The target is a type II toxin-antitoxin system RelE/ParE family toxin from Streptosporangiales.

Target sequence: MGERSKARWRFYTTPSGAEVVSKEIREVLQGKPPLIELGNLMWRIEHDNVLDRDVRTLGRGLREARLSHAGNEYRLYYALLTDGEHLLLGLKFHQKGSGGAQERAIETARDRLAEWRSRI

Starting nanobody, numbered sequentially along the chain: ELQLVESGGGLVQAGGSLTVSCAASGFSFYIAAMGWSRQAPGKERELVAAIDILGEIYYADTVKGRFTISRDNAKNTLYLQMNSLKPEDTAMYYCALVLGWNPDGTHYWGQGTQVTVSG

Computed backbone of the complex, before any changes:
């Protein structure tokens, strides 16, 4: 509750420094209105000003932020890390589709979170 | 608490240069969509430059090629370098957190810094 006011966003980068989440956002969101709306949602998450429809938990520390724009659905997978410095870590961004694409996106987010946590 | 504090405004001759600064706190500056808006007397506020959450930069056509937006994440400071200033650039300049279509209509900006271009 009060601790969330100190958490700050970062996007996951690979051990080699590749900005994979930022690249996903750029490739998926090409128009300015969806990108601005994502920034607004992330800002609201940082300031504990979200609606129930905006976010949900997926277990094992993973969370899902939901963005709808012009009939398209988008997901930002992230984690709130409070073990030390408080961090909102963006882990995966994708446009929601059919089939197994969402399951693969979640698995990517979990792999990235596990890799981030393995760093000491 | 969210704070945006503009500085660096002043009086400058046409053709001159001026840099305004915005010190920011209370949010994740690194990924914030931020920009500079200006408002001249009797006119609506205009977004003149912005950096989105990915670091991509936008300029209004009226300032493109003359103004440069930048940020220093270590100092949580946003800058607007204004070159080749014209009397038409005279306005109050506001640092803004660019939220787009905020559902409750809330926009965040500071008190502004006045830029006056004479001649």
């Amino acid at each position: 509750m009060g601790e969330r006011s100190k958490a700050r966003w970062r996007f996951y980068t690979t051990p080699s420094g590749a900005e994979v989440v930022s690249k996903e956002i750029r490739e998926v969101l090409q128009g300015k209105p969806p990108l601005i709306e994502l920034g607004n949602l992330m800002w609201r998450i940082e300031h504990d000003n979200v609606l129930d429809r905006d976010v949900r938990t997926l277990g094992r520390g993973l969370r899902e932020a939901r963005l709808s724009h012009a009939g398209n659905e988008y997901r930002l997978y992230y984690a709130l890390l409070t073990d030390g410095e408080h961090l909102l870590l963006g882990l995966k961004f994708h446009q929601k589709g059919s089939g197994g694409a969402q399951e693969r996106a979640i698995e990517t987010a979990r792999d990235r979170l596990a890799e981030w946590r393995s760093r000491i | 608490e969210l704070q945006l504090v503009e500085s660096g405004g002043g009086l400058v001759q046409a053709g001159g240069s001026l840099t305004v600064s915005c010190a920011a706190s209370g949010f994740s500056f690194y990924i914030a969509a931020m920009g500079w808006s200006r408002q001249a007397p009797g006119k609506e506020r205009e977004l003149v430059a912005a950096i989105d959450i990915l670091g991509e930069i936008y300029y209004a056509d009226t300032v493109k090629g003359r103004f440069t937006i930048s940020r220093d994440n270590a100092k949580n400071t946003l800058y607007l370098q204004m070159n080749s200033l014209k009397p038409e650039d005279t306005a109050m300049y506001y640092c803004a957190l660019v939220l787009g279509w905020n559902p409750d209509g809330t926009h965040y900006w500071g008190q502004g810094t006045q830029v006056t271009v004479s001649g």

All structures here are computed rather than measured, so every effect on binding drawn from them is a prediction.

The first step is Leu54Phe, in the binder's CDR2, where leucine rests against target Ser22, Ile25, Arg26 and Leu35. The predicted effect is negative, and the starting sequence remains the working design. The variant has no reliable modeled pose, so there are no new contacts to read. In this version of the binder, the ring may be hard to fit against the target's helices.

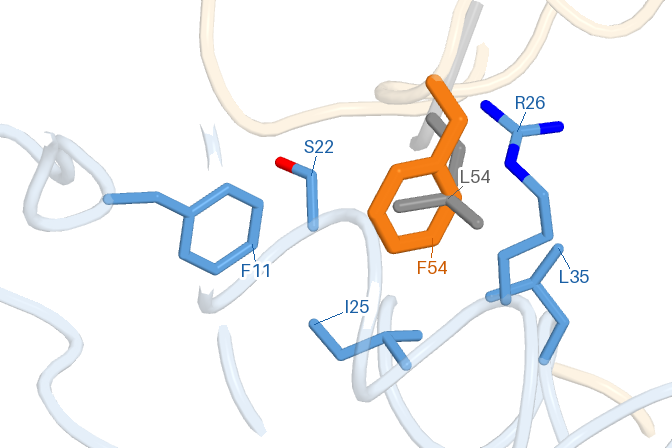
Leu54Phe is laid onto the earlier pose near target Ser22, Ile25, Arg26 and Leu35, with the old side chain gray, the new one orange and target residues blue. The close-ups each come from a single predicted structure, whose polar contacts are dashed; the text follows the consensus of the predictions, so the two can differ.

Leu54Glu puts an acid in place of the same leucine, beside target Ile25, Arg26 and Leu35. The result is a predicted loss, and leucine stays. The model cannot place the variant with confidence. Although glutamate could in principle pair with the arginine, burying its charge against the hydrophobic neighbors probably costs more.

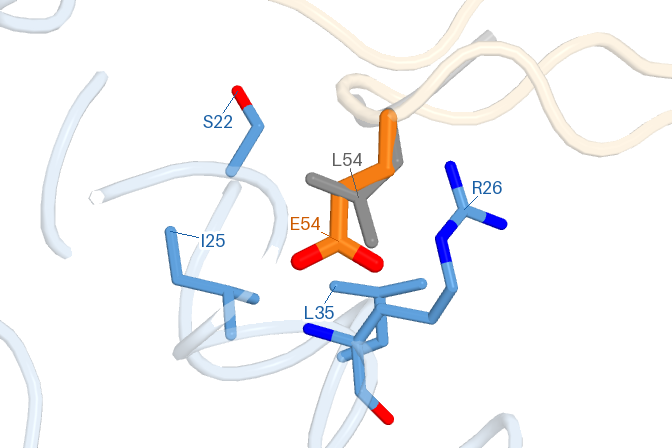
Leu54Glu is superimposed on the earlier pose beside target Ser22, Ile25, Arg26 and Leu35.

Next door in CDR2, Ile53Glu replaces a side chain that touches target Leu35, Leu38 and Gly39. The predicted effect is about neutral, and the working design is unchanged. The binder adopts a different pose, in which Glu53 forms a salt bridge with target Arg26. The ion pair may offset the lost packing, so a similar outcome need not mean a similar interface.

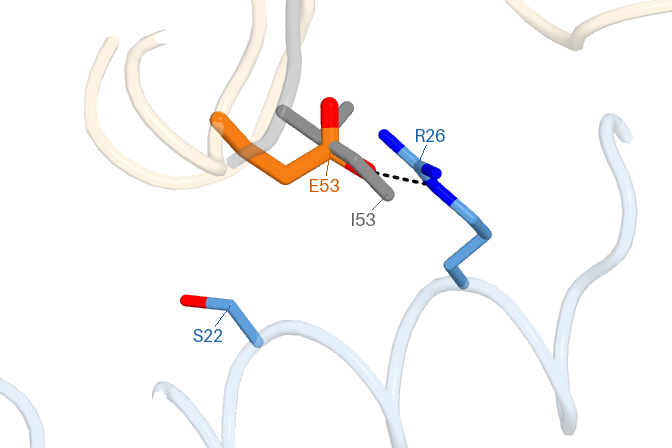
Ile53Glu is shown near target Ser22 and Arg26, with the old binder laid onto the new pose.

Ala32Tyr enlarges a CDR1 residue that has no consistent contact with the target. This brings a predicted gain, and the mutation enters the working design. Tyr32 lies against target Gly39, Met42, Trp43 and Glu46, hydrogen bonding to Glu46 and to the backbone of Met42 and Trp43. The ring likely fills unused space over the helix, where glycine leaves room, and this seems to outweigh a lost backbone hydrogen bond from binder Gly26 to target His47.

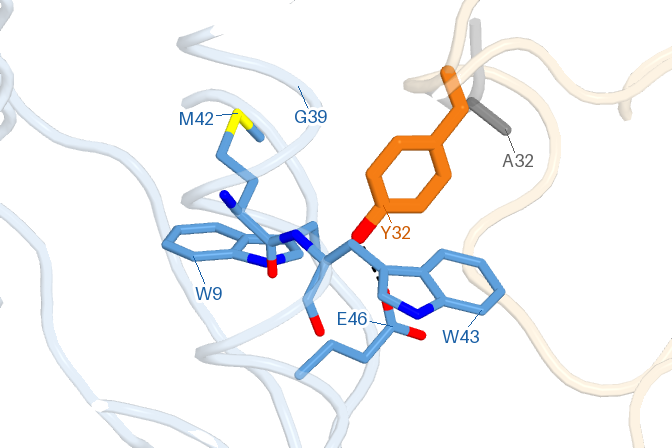
Ala32Tyr is shown with target Gly39, Met42, Trp43 and Glu46.

In CDR2, Glu56Asp shortens an acid that forms a salt bridge with target Arg26. The predicted effect is positive, so the working design now carries Ala32Tyr/Glu56Asp. Aspartate makes the same salt bridge, and the contacts alone do not explain the difference. A shorter side chain may give up less freedom of motion when it pairs.

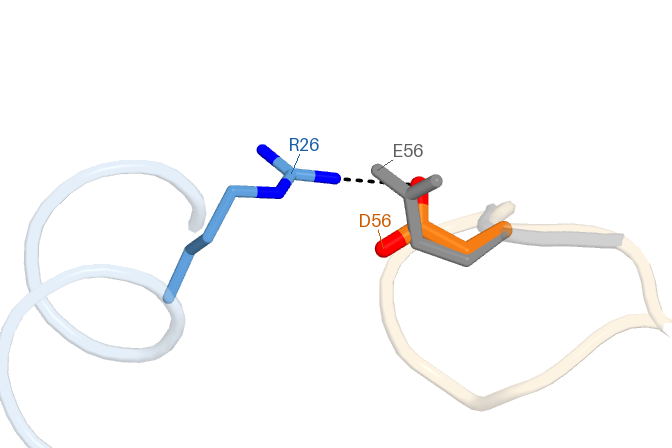
Glu56Asp appears beside target Arg26.

Tyr32Asp exchanges the CDR1 ring lying along target Gly39, Met42, Trp43 and Glu46 for a small acid. A large predicted loss follows, and tyrosine is retained. No dependable pose emerges. Aspartate is probably too short to cover this surface, and target Glu46 may repel it.

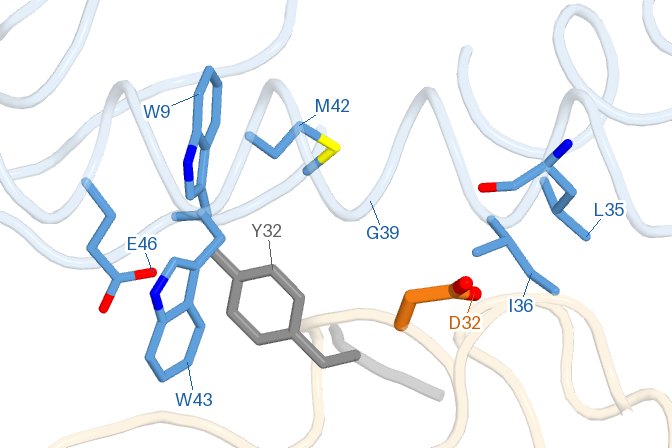
Tyr32Asp is laid onto the earlier pose near target Gly39, Met42, Trp43 and Glu46.

The next step, Phe27Trp, expands a CDR1 ring that contacts target Trp43. Its predicted effect is strongly negative, and the working design keeps phenylalanine. The variant's placement is uncertain, but one plausible reading is that the larger indole does not fit between the loop and the target.

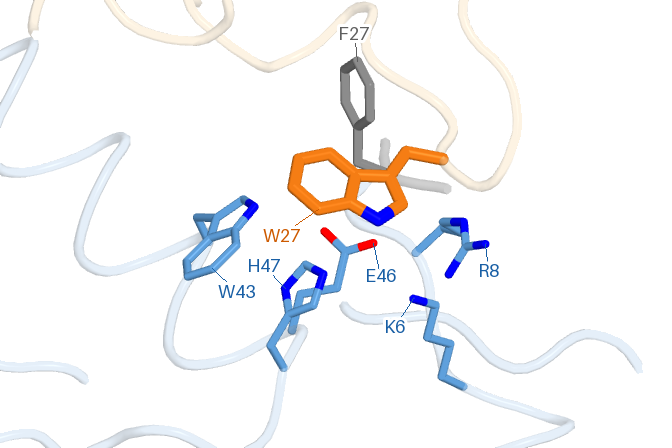
Phe27Trp is shown with target Arg8, Trp43, Glu46 and His47.

Ile31Val trims a carbon from a CDR1 side chain nestled against target Trp9, Phe11 and Met42. The mutation gives a predicted loss and is set aside. Valine still reaches Trp9 and Met42 but no longer Phe11, which suggests that it underfills this hydrophobic patch. A new contact between binder Trp101 and target Pro33 apparently does not compensate.

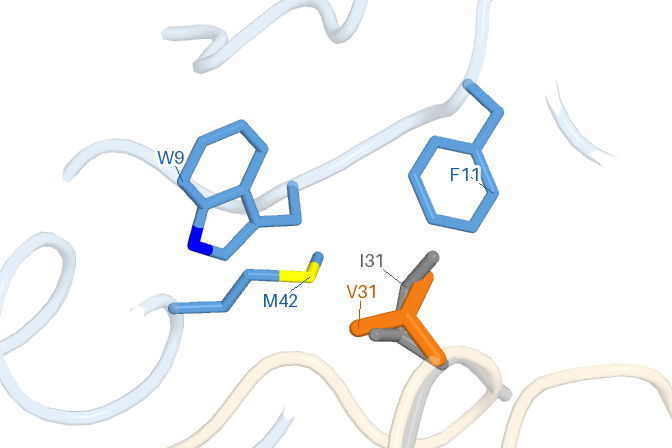
Ile31Val appears among target Trp9, Phe11 and Met42.

In CDR3, Leu97Lys introduces a charge where leucine meets target Trp43. The predicted loss is large, so leucine remains. Lysine still touches Trp43, but binder Leu99 loses its contact with that ring, while binder Trp101 picks up target Lys32. The charged group likely disturbs the nonpolar cluster around the target tryptophan.

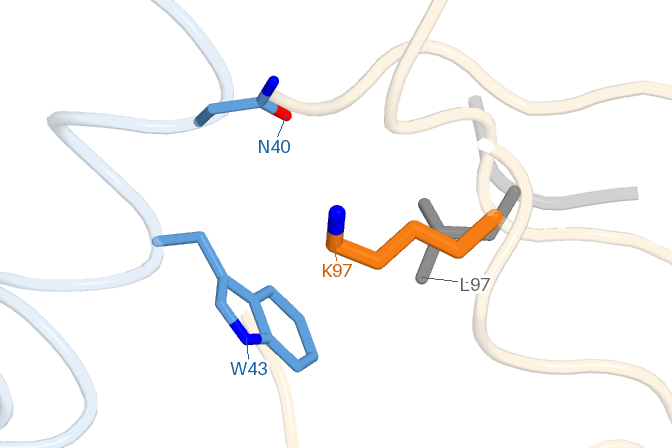
Leu97Lys is drawn with target Asn40 and Trp43.

Phe27Tyr adds a hydroxyl to the CDR1 ring that sits against target Trp43. The predicted effect is strongly negative, and the mutation is dropped. Modeling yields no trustworthy pose. Together with the tryptophan variant, this suggests a snug site with little tolerance for extra bulk or polarity.

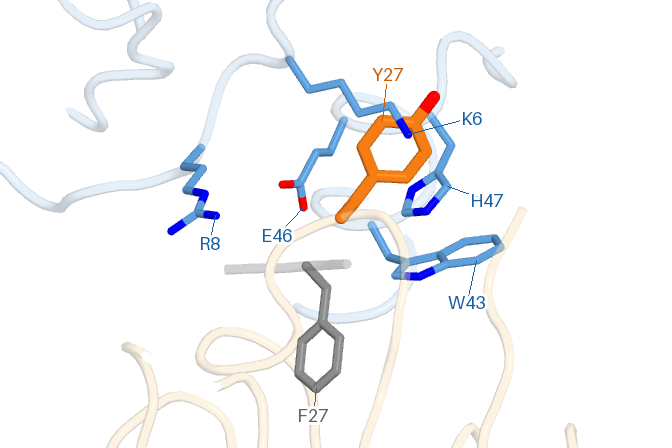
Phe27Tyr is shown with target Arg8, Trp43, Glu46 and His47.

Leu99Met alters a CDR3 residue whose side chain contacts target Trp43 and whose backbone hydrogen bonds to target Asn40. There is a predicted loss, and the working design stays as it is. Methionine touches both residues, but the hydrogen bond is absent. The branched, less flexible leucine may hold the loop in a more favorable position.

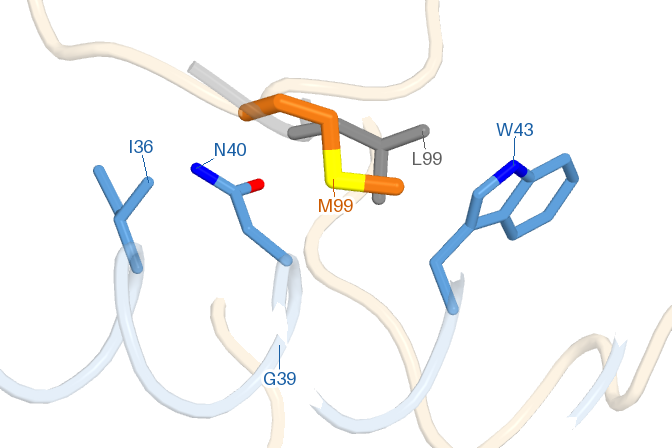
Leu99Met appears beside target Ile36, Gly39, Asn40 and Trp43.

Leu97Asn places a small, neutral amide where the CDR3 leucine leans on target Trp43. This produces a large predicted loss and is not carried forward. The binding pose is left unresolved. Since lysine also fares poorly here, the position probably needs a nonpolar side chain, and merely avoiding charge is not enough.

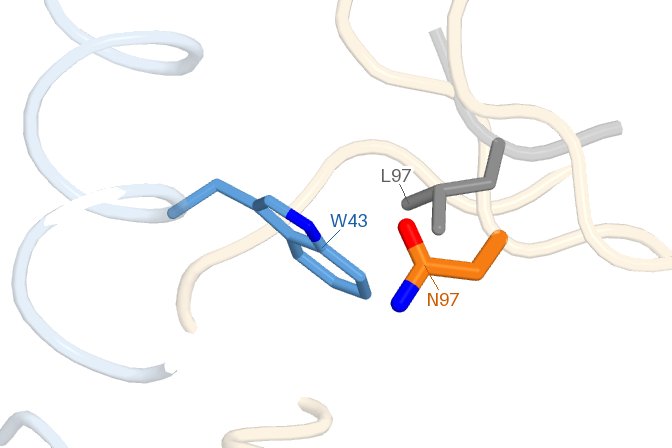
Leu97Asn is drawn next to target Trp43.

Further along CDR3, Gly100Pro replaces a residue that only grazes target Ile36. The predicted effect is strongly negative, and glycine is kept. Proline does settle against Ile36, but the backbone hydrogen bond from binder Leu99 to target Asn40 disappears. Proline restricts backbone angles far more than glycine does, and it may bend the loop away from that bond.

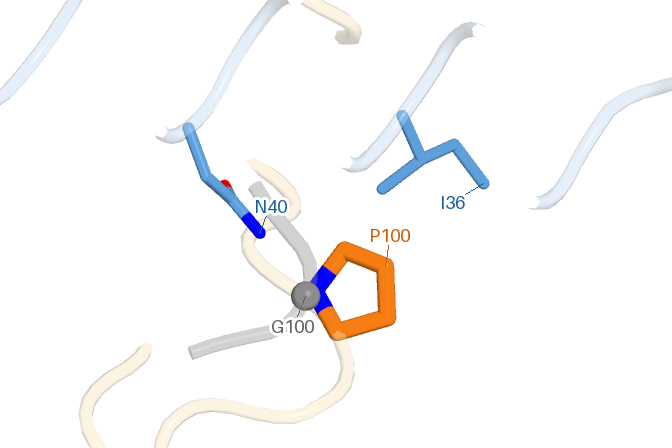
Gly100Pro is shown with target Ile36 and Asn40.

Gly26Lys adds a long, positive side chain at a CDR1 position in faint contact with target Arg8 and His47. A large predicted loss leaves the working design unchanged. With no credible pose to inspect, the cause is uncertain. Lysine may be repelled by Arg8, or the loop may need a conformation that favors glycine.

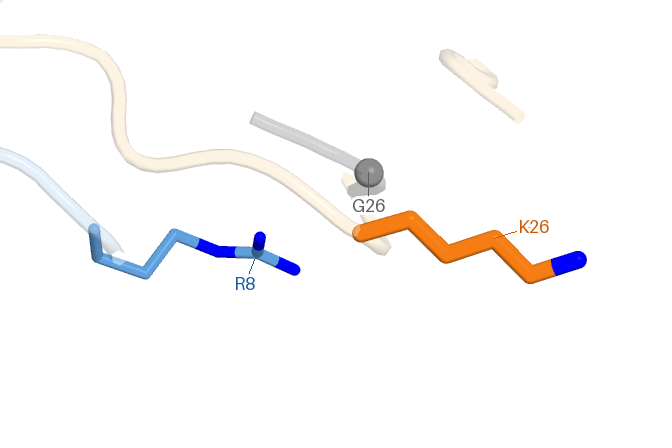
Gly26Lys is superimposed on the earlier pose near target Arg8.

Asp56Ser removes the CDR2 charge that pairs with target Arg26. The predicted effect is negative, so aspartate stays. Serine loses the salt bridge and merely brushes target Lys32. Hydrogen bonds appear elsewhere, from the backbone of binder Gly26 to target Arg8 and from binder Tyr30 to the backbone of target Phe11, but they seem not to replace the ion pair.

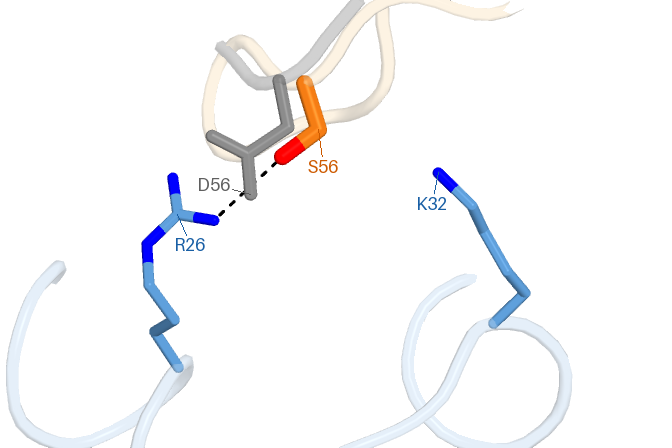
Asp56Ser appears with target Arg26 and Lys32.

Leu54Phe is now applied to the design carrying Ala32Tyr/Glu56Asp, in which leucine contacts target Ser22, Ile25, Arg26 and Leu35 and makes a backbone hydrogen bond to Arg26. The result is a large predicted gain, and the mutation joins the working design. Phe54 lies against target Ile25, Arg26, Gln30 and Leu35, giving up Ser22 and the hydrogen bond.

Contacts also shift elsewhere. Binder Asp56 hydrogen bonds to target Gln30, binder Tyr30 bonds to the backbone of target Phe11, and binder Leu99 packs against target Asn40. Binder Ser28 loses its packing with target Trp9 and its hydrogen bonds to target Glu46. The same mutation gives a predicted loss in the first step, so its value depends on context. Tyr32, Asp56 or both may seat the binder in a way that accommodates the ring, but no variant separates their roles.

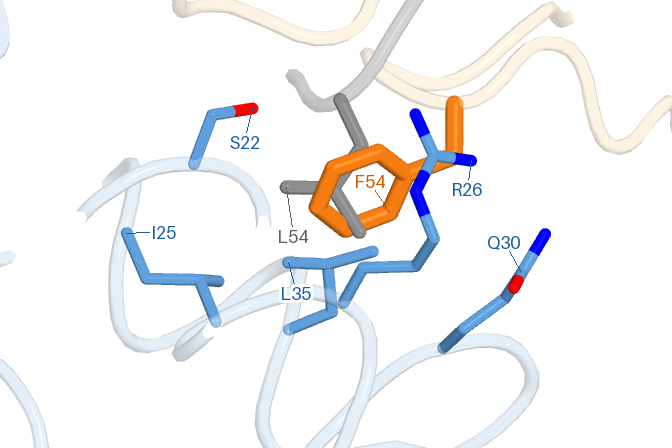
Leu54Phe is shown among target Ser22, Ile25, Arg26, Gln30 and Leu35.

Asp52Lys reverses the charge of a CDR2 residue that touches target Leu35. The predicted effect is strongly negative, and aspartate is retained. The variant cannot be placed reliably, and a contact with leucine does not explain a preference for an acid. The longer lysine may crowd the interface or upset the loop's shape.

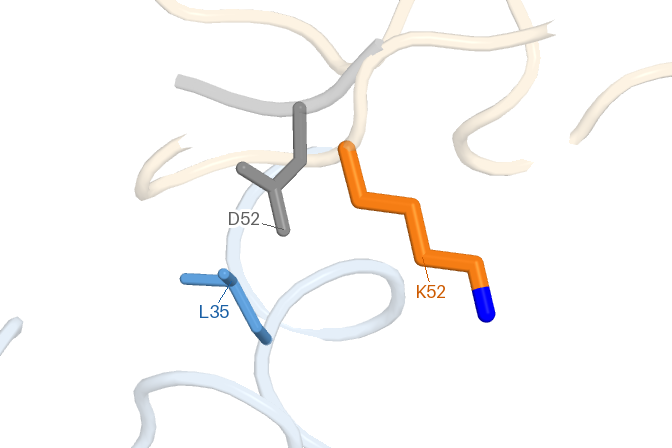
Asp52Lys is laid onto the earlier pose beside target Leu35.

Tyr32Met substitutes a flexible, nonpolar chain for the CDR1 ring, which now rests on target Gly39 and Trp43 and hydrogen bonds to target Glu46. The predicted loss is large, and tyrosine stays. No convincing pose is found. With alanine and aspartate also less favored, the site appears to reward a flat ring bearing a hydrogen bond donor.

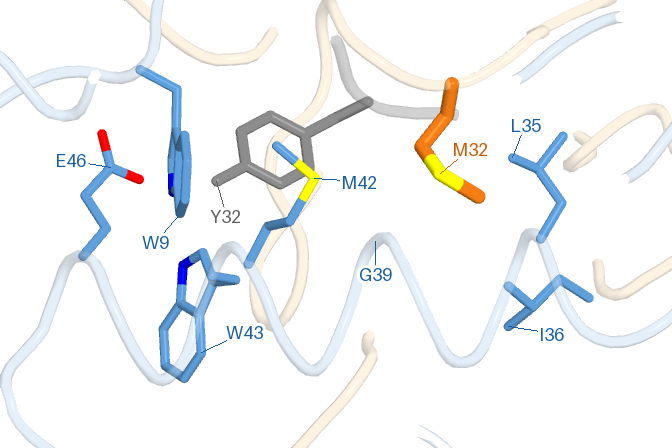
Tyr32Met is drawn with target Gly39, Met42, Trp43 and Glu46.

Ile31Met lengthens the CDR1 side chain that now contacts target Trp9 and Phe11. It brings a large predicted loss and is not adopted. Methionine keeps those partners and adds target Arg10 and Met42, while binder Tyr108 reaches target Trp43. The added contacts do not account for the result, though isoleucine's rigid, branched shape may matter more than reach.

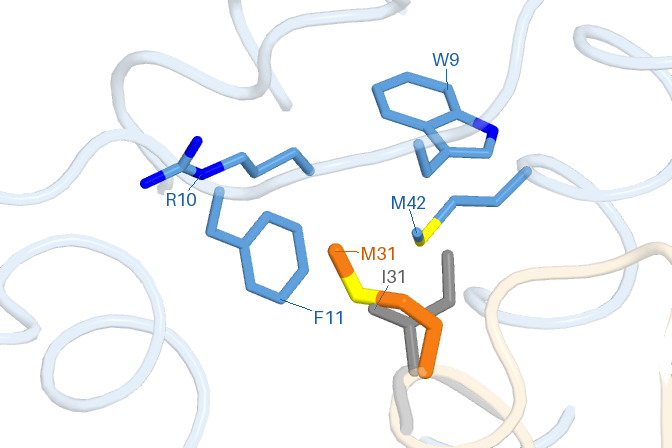
Ile31Met appears among target Trp9, Arg10, Phe11 and Met42.

The best design of the series carries Ala32Tyr/Leu54Phe/Glu56Asp. It shows a large predicted gain over the start, and its interface is modeled with confidence.

Final sequence: ELQLVESGGGLVQAGGSLTVSCAASGFSFYIYAMGWSRQAPGKERELVAAIDIFGDIYYADTVKGRFTISRDNAKNTLYLQMNSLKPEDTAMYYCALVLGWNPDGTHYWGQGTQVTVSG

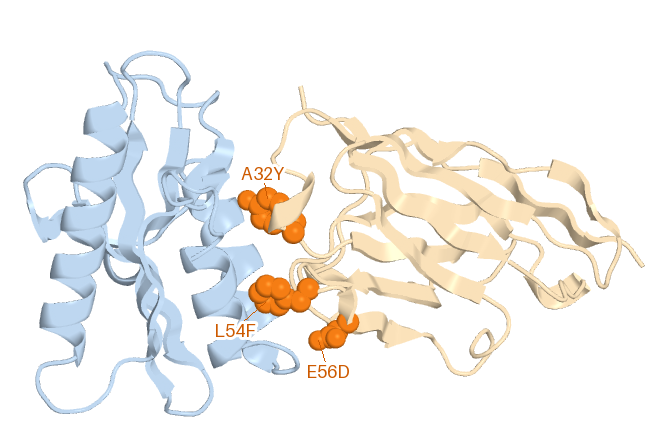
The whole final complex is shown with the target pale blue, the binder pale orange and the side chains of Ala32Tyr/Leu54Phe/Glu56Asp as orange spheres.

For this target, the predictions favor a binder that surrounds target Trp43 with aromatic and nonpolar side chains: Phe27, Tyr32, Leu97 and Leu99, supported by framework Leu2 and Trp109. Tyrosine suits position 32, where it covers target Gly39 and hydrogen bonds to target Glu46. At the target's strand, isoleucine is preferred at binder position 31 against Trp9 and Phe11, while binder Ser28 and Tyr30 bond to the strand's backbone.

In CDR2, the predictions favor a hydrophobic residue at position 54 against target Ile25 and Leu35, with phenylalanine preferred once Tyr32 and Asp56 are present. Aspartate is the best of the residues tried at position 56, near target Arg26 and Gln30, and it is preferred to lysine at position 52. In CDR3, they favor preserving the backbone hydrogen bond from Leu99 to target Asn40.

The modeled results argue against polar residues at binder position 97, larger or more polar rings at 27, acids at 32 or 54, and replacing Gly26 with lysine or Gly100 with proline. They also disfavor methionine at 31, 32 and 99, even where it touches more of the target.